The target was a bacterial GDP-6-deoxy-D-mannose reductase.

Target sequence: MATIRKQKDRWQAMLHEKNAGRMKLLFTGANGFVGQHVQAALPCVQLPHGLDLRDRAALTAAVAAIQPDTVLHLAAQSFVPAAFENPRETFDINFYGTLNLLEALQAAEFKGRMLFVGSGDAYGQVEERDLPVREDHPLRPRNPYAVSKVAAEALCYQWSQTAGFEIVIVRPFNHIGPSQSPRFAIADFARQVTEIRLGLRAPVLQVGDIDVTRDFTDVRDVVRAYSLLLEQGRNGGIYNVCSGREYSIRDLLLRLITLAGVDATIEQDPARLRQAEQRRMVASFEALHRDTGWQPAISVEESLQDLLNDWTEQLQ

Starting binder sequence: RYYFYPIEDDDDNADAEKDLEYLMKRYRYEPVKLYGNNPGYLFYDKYGNPVDYYEPKTERFYQRRY

Modelled complex:
Amino acid sequence: MATIRKQKDRWQAMLHEKNAGRMKLLFTGANGFVGQHVQAALPCVQLPHGLDLRDRAALTAAVAAIQPDTVLHLAAQSFVPAAFENPRETFDINFYGTLNLLEALQAAEFKGRMLFVGSGDAYGQVEERDLPVREDHPLRPRNPYAVSKVAAEALCYQWSQTAGFEIVIVRPFNHIGPSQSPRFAIADFARQVTEIRLGLRAPVLQVGDIDVTRDFTDVRDVVRAYSLLLEQGRNGGIYNVCSGREYSIRDLLLRLITLAGVDATIEQDPARLRQAEQRRMVASFEALHRDTGWQPAISVEESLQDLLNDWTEQLQ
Amino acid sequence: RYYFYPIEDDDDNADAEKDLEYLMKRYRYEPVKLYGNNPGYLFYDKYGNPVDYYEPKTERFYQRRY
């Protein structure tokens, strides 16, 4: 209850400031997990349904019709197998789609600010001695999706220095929160645990490689960070968006078991046992905190409970 | 001889419907149940080799290991 009230208080304060600021926020990527939380938290305008960022004329016309004050560019082709099979198409969407958006904004005489959502995958494999990773760490991307994000980031930086409008760049790490797809490990664990609690499956949890660590941030705190950076970020600034905390996947699973009150065994699925190359990941949000005062407000405990509650509603 | 392994995602804003549409536009596919009783779709390349599997219940994508 205190966790839910604290979350509501934070979201209400942010919404009040946005309404008082009278900003028209255009955002891309509305259909994804993060995009759904953006829509829930921020007054915003989407591109027309089905608009392809590769279609320069359609994008230019849409931006001209909308006349945004700020932009959150979240849309990407992020399916890594597709990126390996057809890297040119991934680049057409992620790099040239970003260029098309920038050109459309310029043609509309945009004078505001765009937040470009990059990726923590841009760093590539980070050695343990370099954790927590900071924004000055070299970018060594290891797949074509990550390469496209590095390229788009550099494009955005160049435009931030030469265009008549501002751009801020973020590098988000892993997210957690209600409505997250079970294609993601923690959401899948929450689903399995809830199914056990409801009597819908045997008390055996099927898992892969859970002896890694990752930096998880509640998606609602992530959206708040984006909102703050749209207002308070430095032009051309680059910001990790992360919790600064390292979480063992096994420990999070054990926590879900405890929260749900189930008695279950953990069974590693041989089909899921490919060991990750990145054994540990944690990042620093110091730059974000310095410029905006942002820090994570939703505890991992709150996030896990909200995931369990969400699955209970879905499965009943 | 080969296994389908879950695909790891690095973008938390990934959209399963969009990714499924990509596969359906590129590959011939058929309904099957590779993992228990959960219905899914098995995708084949132009040579008839299985390459990908999608399980709607979990929104998971699997790729054949080589």

None of these binders was made or assayed; all structures and effects on binding are predictions.

Trial 1 made two substitutions in the starting binder, the first template: P6D and D10Y. Pro6, in the first strand, had rested against target Arg272, and the loop residue Asp10 had touched the like-charged target Asp121. The pair was predicted to impair binding severely, and the template was unchanged. The variant could not be placed reliably on the target, so neither substitution could be singled out.

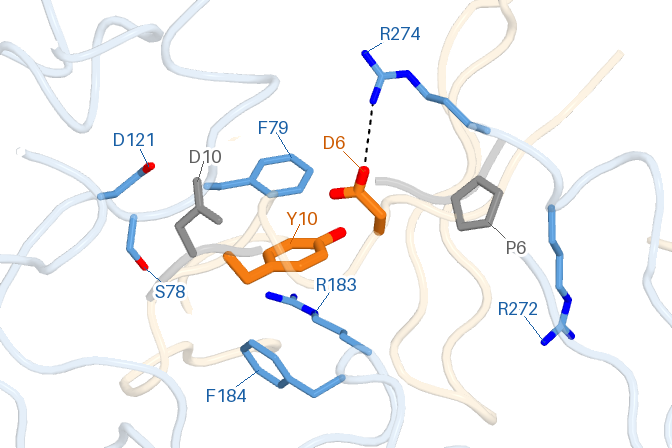
P6D and D10Y near target Asp121 and Arg272, with old side chains in gray, new ones in orange and target residues in blue. Here and below, any dashes link polar atoms that lie close in one sampled model; a bond that most other predictions lack is treated as absent in the text.

Trial 2 was N13H. Binder Asn13, in a loop, had hydrogen-bonded to the backbone of target Gly29, Phe33, Val34 and Gly35 while touching Gly32, Val34 and Leu74. The variant was expected to be a far weaker binder and was dropped. No dependable pose emerged, but a bulkier imidazole ring probably could not reproduce the amide's fit against that backbone.

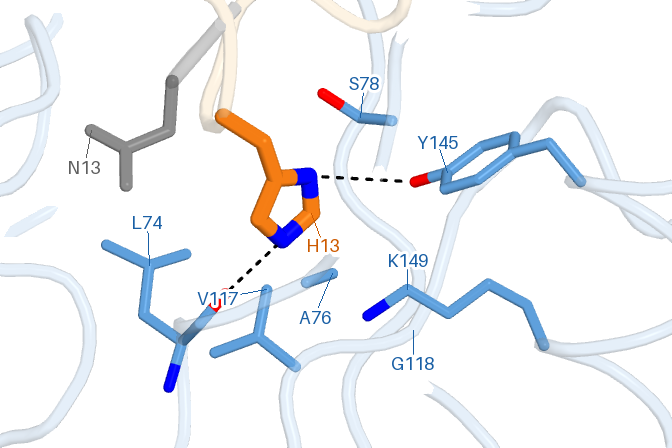
N13H with target Leu74, Ala76, Tyr145 and Lys149.

Trial 3 introduced R60Y in the binder's fifth strand. Arg60 had contacted target Arg183 and formed a salt bridge with Asp188, while lying near the positive Arg272. The substitution was predicted to destabilize the complex greatly and was not kept. The tyrosine's position was uncertain; losing the charge that paired with target Asp188 was a plausible cause.

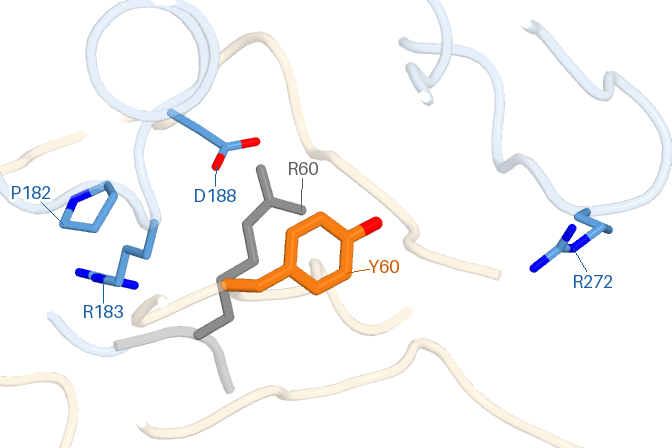
R60Y beside target Arg183, Asp188 and Arg272.

Trial 4, A14S, changed a binder loop alanine that had only grazed target Gly32, Ser78, Arg183 and Phe184. The variant was predicted to bind more weakly, so Ala14 stayed. Its pose was too uncertain for contacts to explain the result.

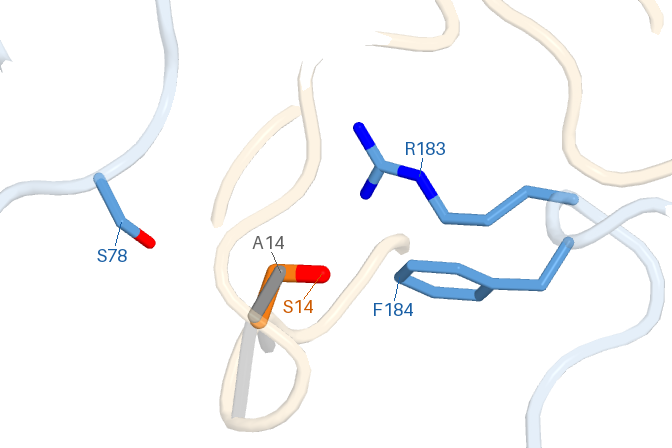
A14S near target Ser78, Arg183 and Phe184.

Trial 5 combined D9P and D12P in the same binder loop. Asp9 had formed a salt bridge with target Arg183 and touched Phe184; Asp12 had lain against target Asn174 and His175, hydrogen-bonding to the latter's backbone. Together the substitutions were predicted to improve binding greatly, and the variant became the template. Pro9 sat against target Arg183 and Phe184, and Pro12 against target His175, with the salt bridge and hydrogen bond gone. Proline restricts the backbone, so the pair may have held the loop near its bound shape. Thinning a run of acidic residues may also have eased repulsion within the loop. The share of each proline was not resolved.

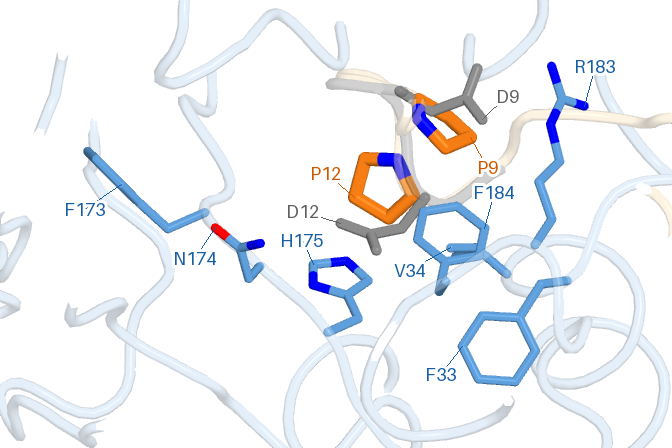
D9P and D12P with target Asn174, His175, Arg183 and Phe184.

Trial 6 added D11F and D15E to that loop. Binder Asp11 had hydrogen-bonded to target Ser78, whereas Asp15 had made only glancing contact with target Asn31 and Arg183. Much weaker binding was predicted, and both were discarded. No trustworthy pose was obtained. A phenyl ring may have been too large for position 11, though the longer acid at position 15 could have contributed.

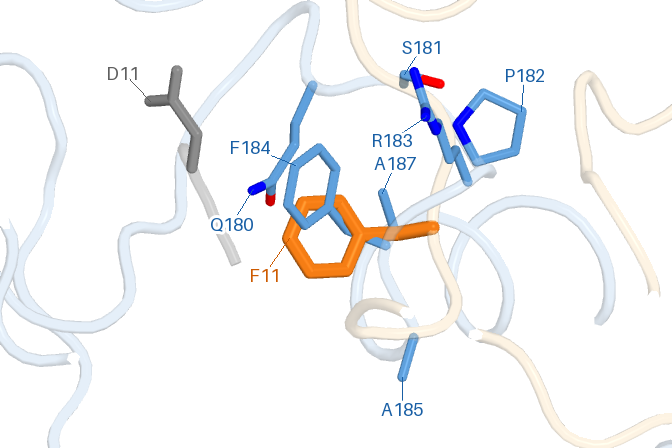
D11F, with the variant laid onto the template's pose, near target Ser181, Arg183 and Phe184.

Trial 7 paired K57M with F61Y. The binder's loop residue Lys57 had scarcely reached target Glu195, while Phe61, in the fifth strand, had leaned on target Phe79 and Arg183. The combination was predicted to destabilize the complex, and the template stood. Met57 found no lasting partner, and Tyr61 kept target Phe79 but lost Arg183. Among other shifts, binder Asp11 lost its hydrogen bond to target Ser78. The added hydroxyl may have displaced the ring, but its effect could not be separated from removal of the lysine.

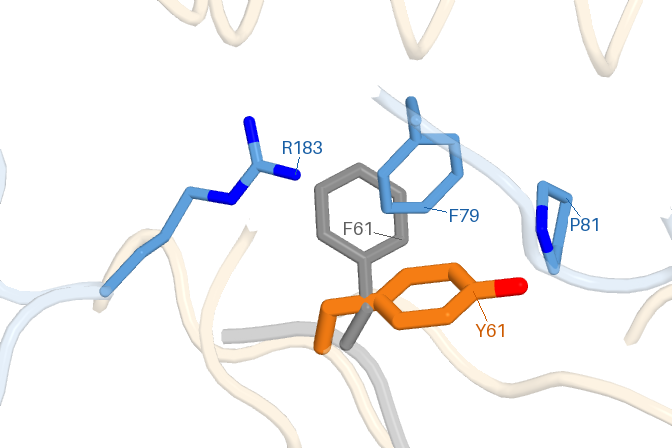
F61Y with target Phe79, Pro81 and Arg183.

Trial 8 made D52Y in the binder's fourth strand, where Asp52 had just brushed target Pro81. This variant was expected to be a stronger binder and was carried forward as the template. Tyr52 lay against target Pro81 and Glu85 and hydrogen-bonded to Glu85, while binder Ile7 regained a contact with target Phe79 lost in trial 5. The tyrosine probably spanned a gap that aspartate could not, offering a ring to the proline and a donor to the carboxylate.

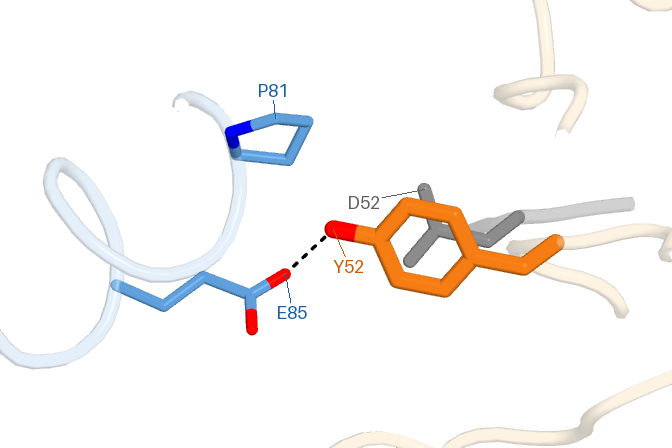
D52Y beside target Pro81 and Glu85.

Trial 9 brought I7L and D10V into the binder's loop. Ile7 had contacted target Phe79 and Pro81, and Asp10 still sat against target Asp121. The pair was predicted to stabilize the complex, and both entered the template. Leu7 kept the same partners, whereas Val10 settled against target Val80 and Tyr145. Binder Glu8 gained a hydrogen bond to the backbone of target Ala185, and binder Asp11 lost its bond to target Ser78. Trading charge repulsion for nonpolar contact at position 10 seemed the likelier source of the gain, although neither substitution was tried alone.

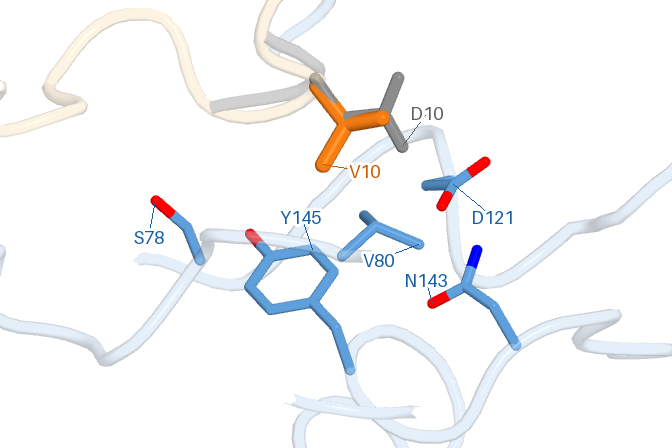
D10V with target Val80, Asp121 and Tyr145.

Trial 10 was Y35W, at a binder loop tyrosine that had rested on target Arg272. Binding was predicted to be essentially unchanged, and Tyr35 was retained. Trp35 met the same arginine. Binder Tyr3 and Phe4 gained contacts with target Pro270 and Ala271, respectively, while binder Glu8 and Arg65 lost hydrogen bonds to target Ala185 and Pro270. Either aromatic ring apparently gave the arginine a suitable flat surface.

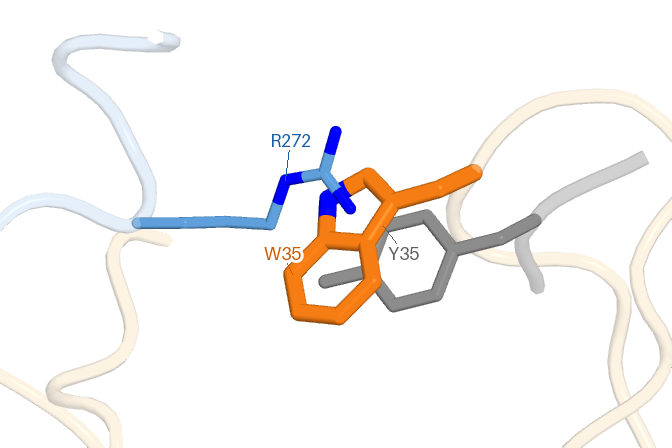
Y35W next to target Arg272.

Trial 11 joined L7T and R60V. Binder Leu7 had touched target Phe79 and Pro81; binder Arg60 had paired with target Asp188 and hydrogen-bonded to the backbone of Pro182. The substitutions were predicted to impair binding and were set aside. Thr7 kept only target Pro81, and Val60 hardly reached target Pro182 and Arg183, leaving no salt bridge. Reduced nonpolar contact and lost charge pairing could both have mattered, the latter in line with trial 3.

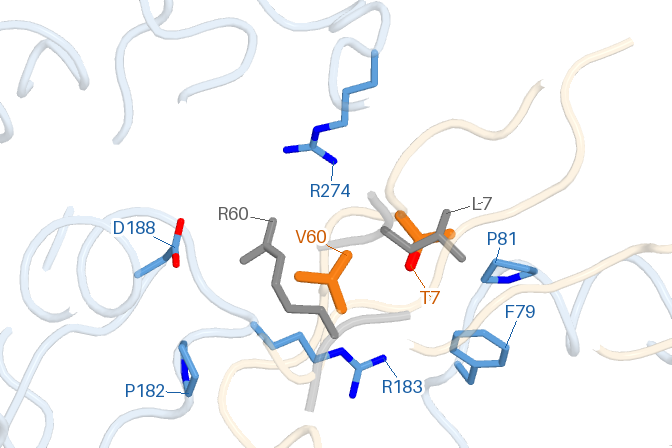
L7T and R60V with target Phe79, Pro81, Pro182 and Asp188.

Trial 12 returned to binder position 13 with N13D. The template's asparagine still hydrogen-bonded to the backbone of target Gly29, Phe33, Val34 and Gly35. The variant was predicted to bind more weakly and was not adopted. Asp13 held the bonds to target Phe33 and Val34 and touched Leu74, but lost those to Gly29 and Gly35. Aspartate matches asparagine in size, yet its charged side chain only accepts hydrogen bonds, which suggested that the site preferred a neutral group able to donate as well.

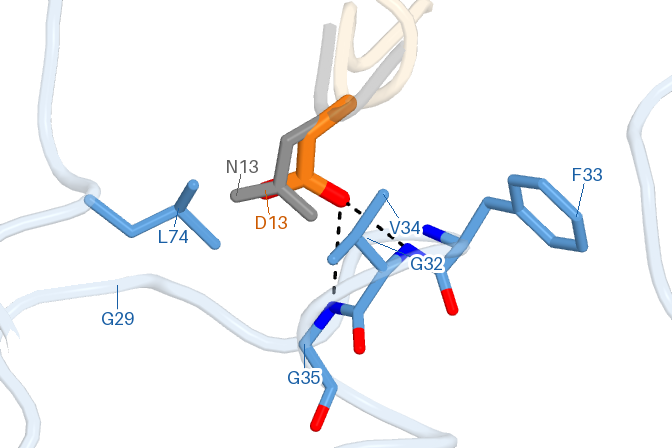
N13D among target Gly29, Phe33, Val34, Gly35 and Leu74.

Trial 13 combined N13V with R65Y. Binder Asn13 had the same backbone partners, and Arg65, in a loop at the binder's C-terminal end, had hydrogen-bonded to the backbone of target Pro270 and Ala271. A far weaker binder was expected, and the template was kept. Val13 touched only target Leu74, and Tyr65 made no persistent contact. Valine's side chain cannot hydrogen-bond, so the result fitted the other substitutions at position 13, although losing the arginine may have added to the damage.

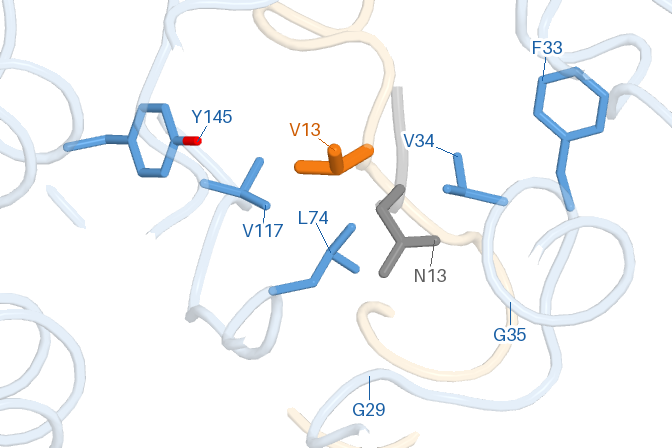
N13V with target Gly29, Val34, Leu74 and Tyr145.

Trial 14 made P9Y and R65Q. Binder Pro9 had sat against target Arg183 and Phe184, and binder Arg65 had held the backbone of target Pro270 and Ala271. These substitutions were predicted to destabilize the complex, and neither was kept. Tyr9 lay instead against target Val80, Asp121 and Tyr145 and hydrogen-bonded to Ser119, while Gln65 merely skimmed target Arg274. Binder Tyr52 also lost its hold on target Glu85. The new contacts apparently did not repay those given up, though the cost could not be assigned to one position.

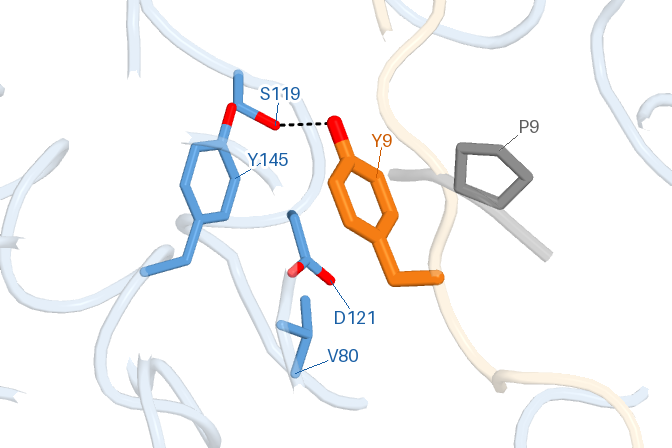
P9Y, with the template laid onto the variant's pose, near target Val80, Ser119, Asp121 and Tyr145.

The best design overall was the template from trial 9, carrying I7L, D9P, D10V, D12P and D52Y. It was predicted to bind far more tightly than the starting binder.

Final binder sequence: RYYFYPLEPVDPNADAEKDLEYLMKRYRYEPVKLYGNNPGYLFYDKYGNPVYYYEPKTERFYQRRY

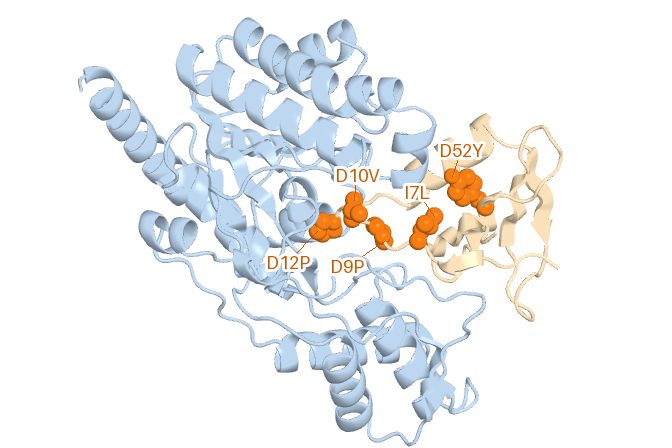
The whole final complex, with the target in pale blue, the binder in pale orange and side chains that differ from the start as orange spheres.

The predictions favored a binder loop that combined nonpolar contacts with a precise polar anchor: Leu7 on target Phe79 and Pro81, Pro9 on target Arg183 and Phe184, Val10 on target Val80 and Tyr145, Pro12 on target His175, and the amide of Asn13 against the target backbone between Gly29 and Gly35. Beyond the loop, they favored Tyr52 reaching target Pro81 and Glu85, and Arg60 paired with target Asp188. Support for Phe61 on target Phe79 and Arg183, and for Arg65 on the backbone of target Pro270 and Ala271, came only from paired substitutions. Binder position 35 accepted tyrosine or tryptophan.

The predictions disfavored replacing binder Asn13, even with aspartate, removing the charge of Arg60, or putting serine at position 14. Less directly, they argued against an acid facing target Asp121, a small polar residue at binder position 7, and large aromatic side chains at binder positions 9 to 11.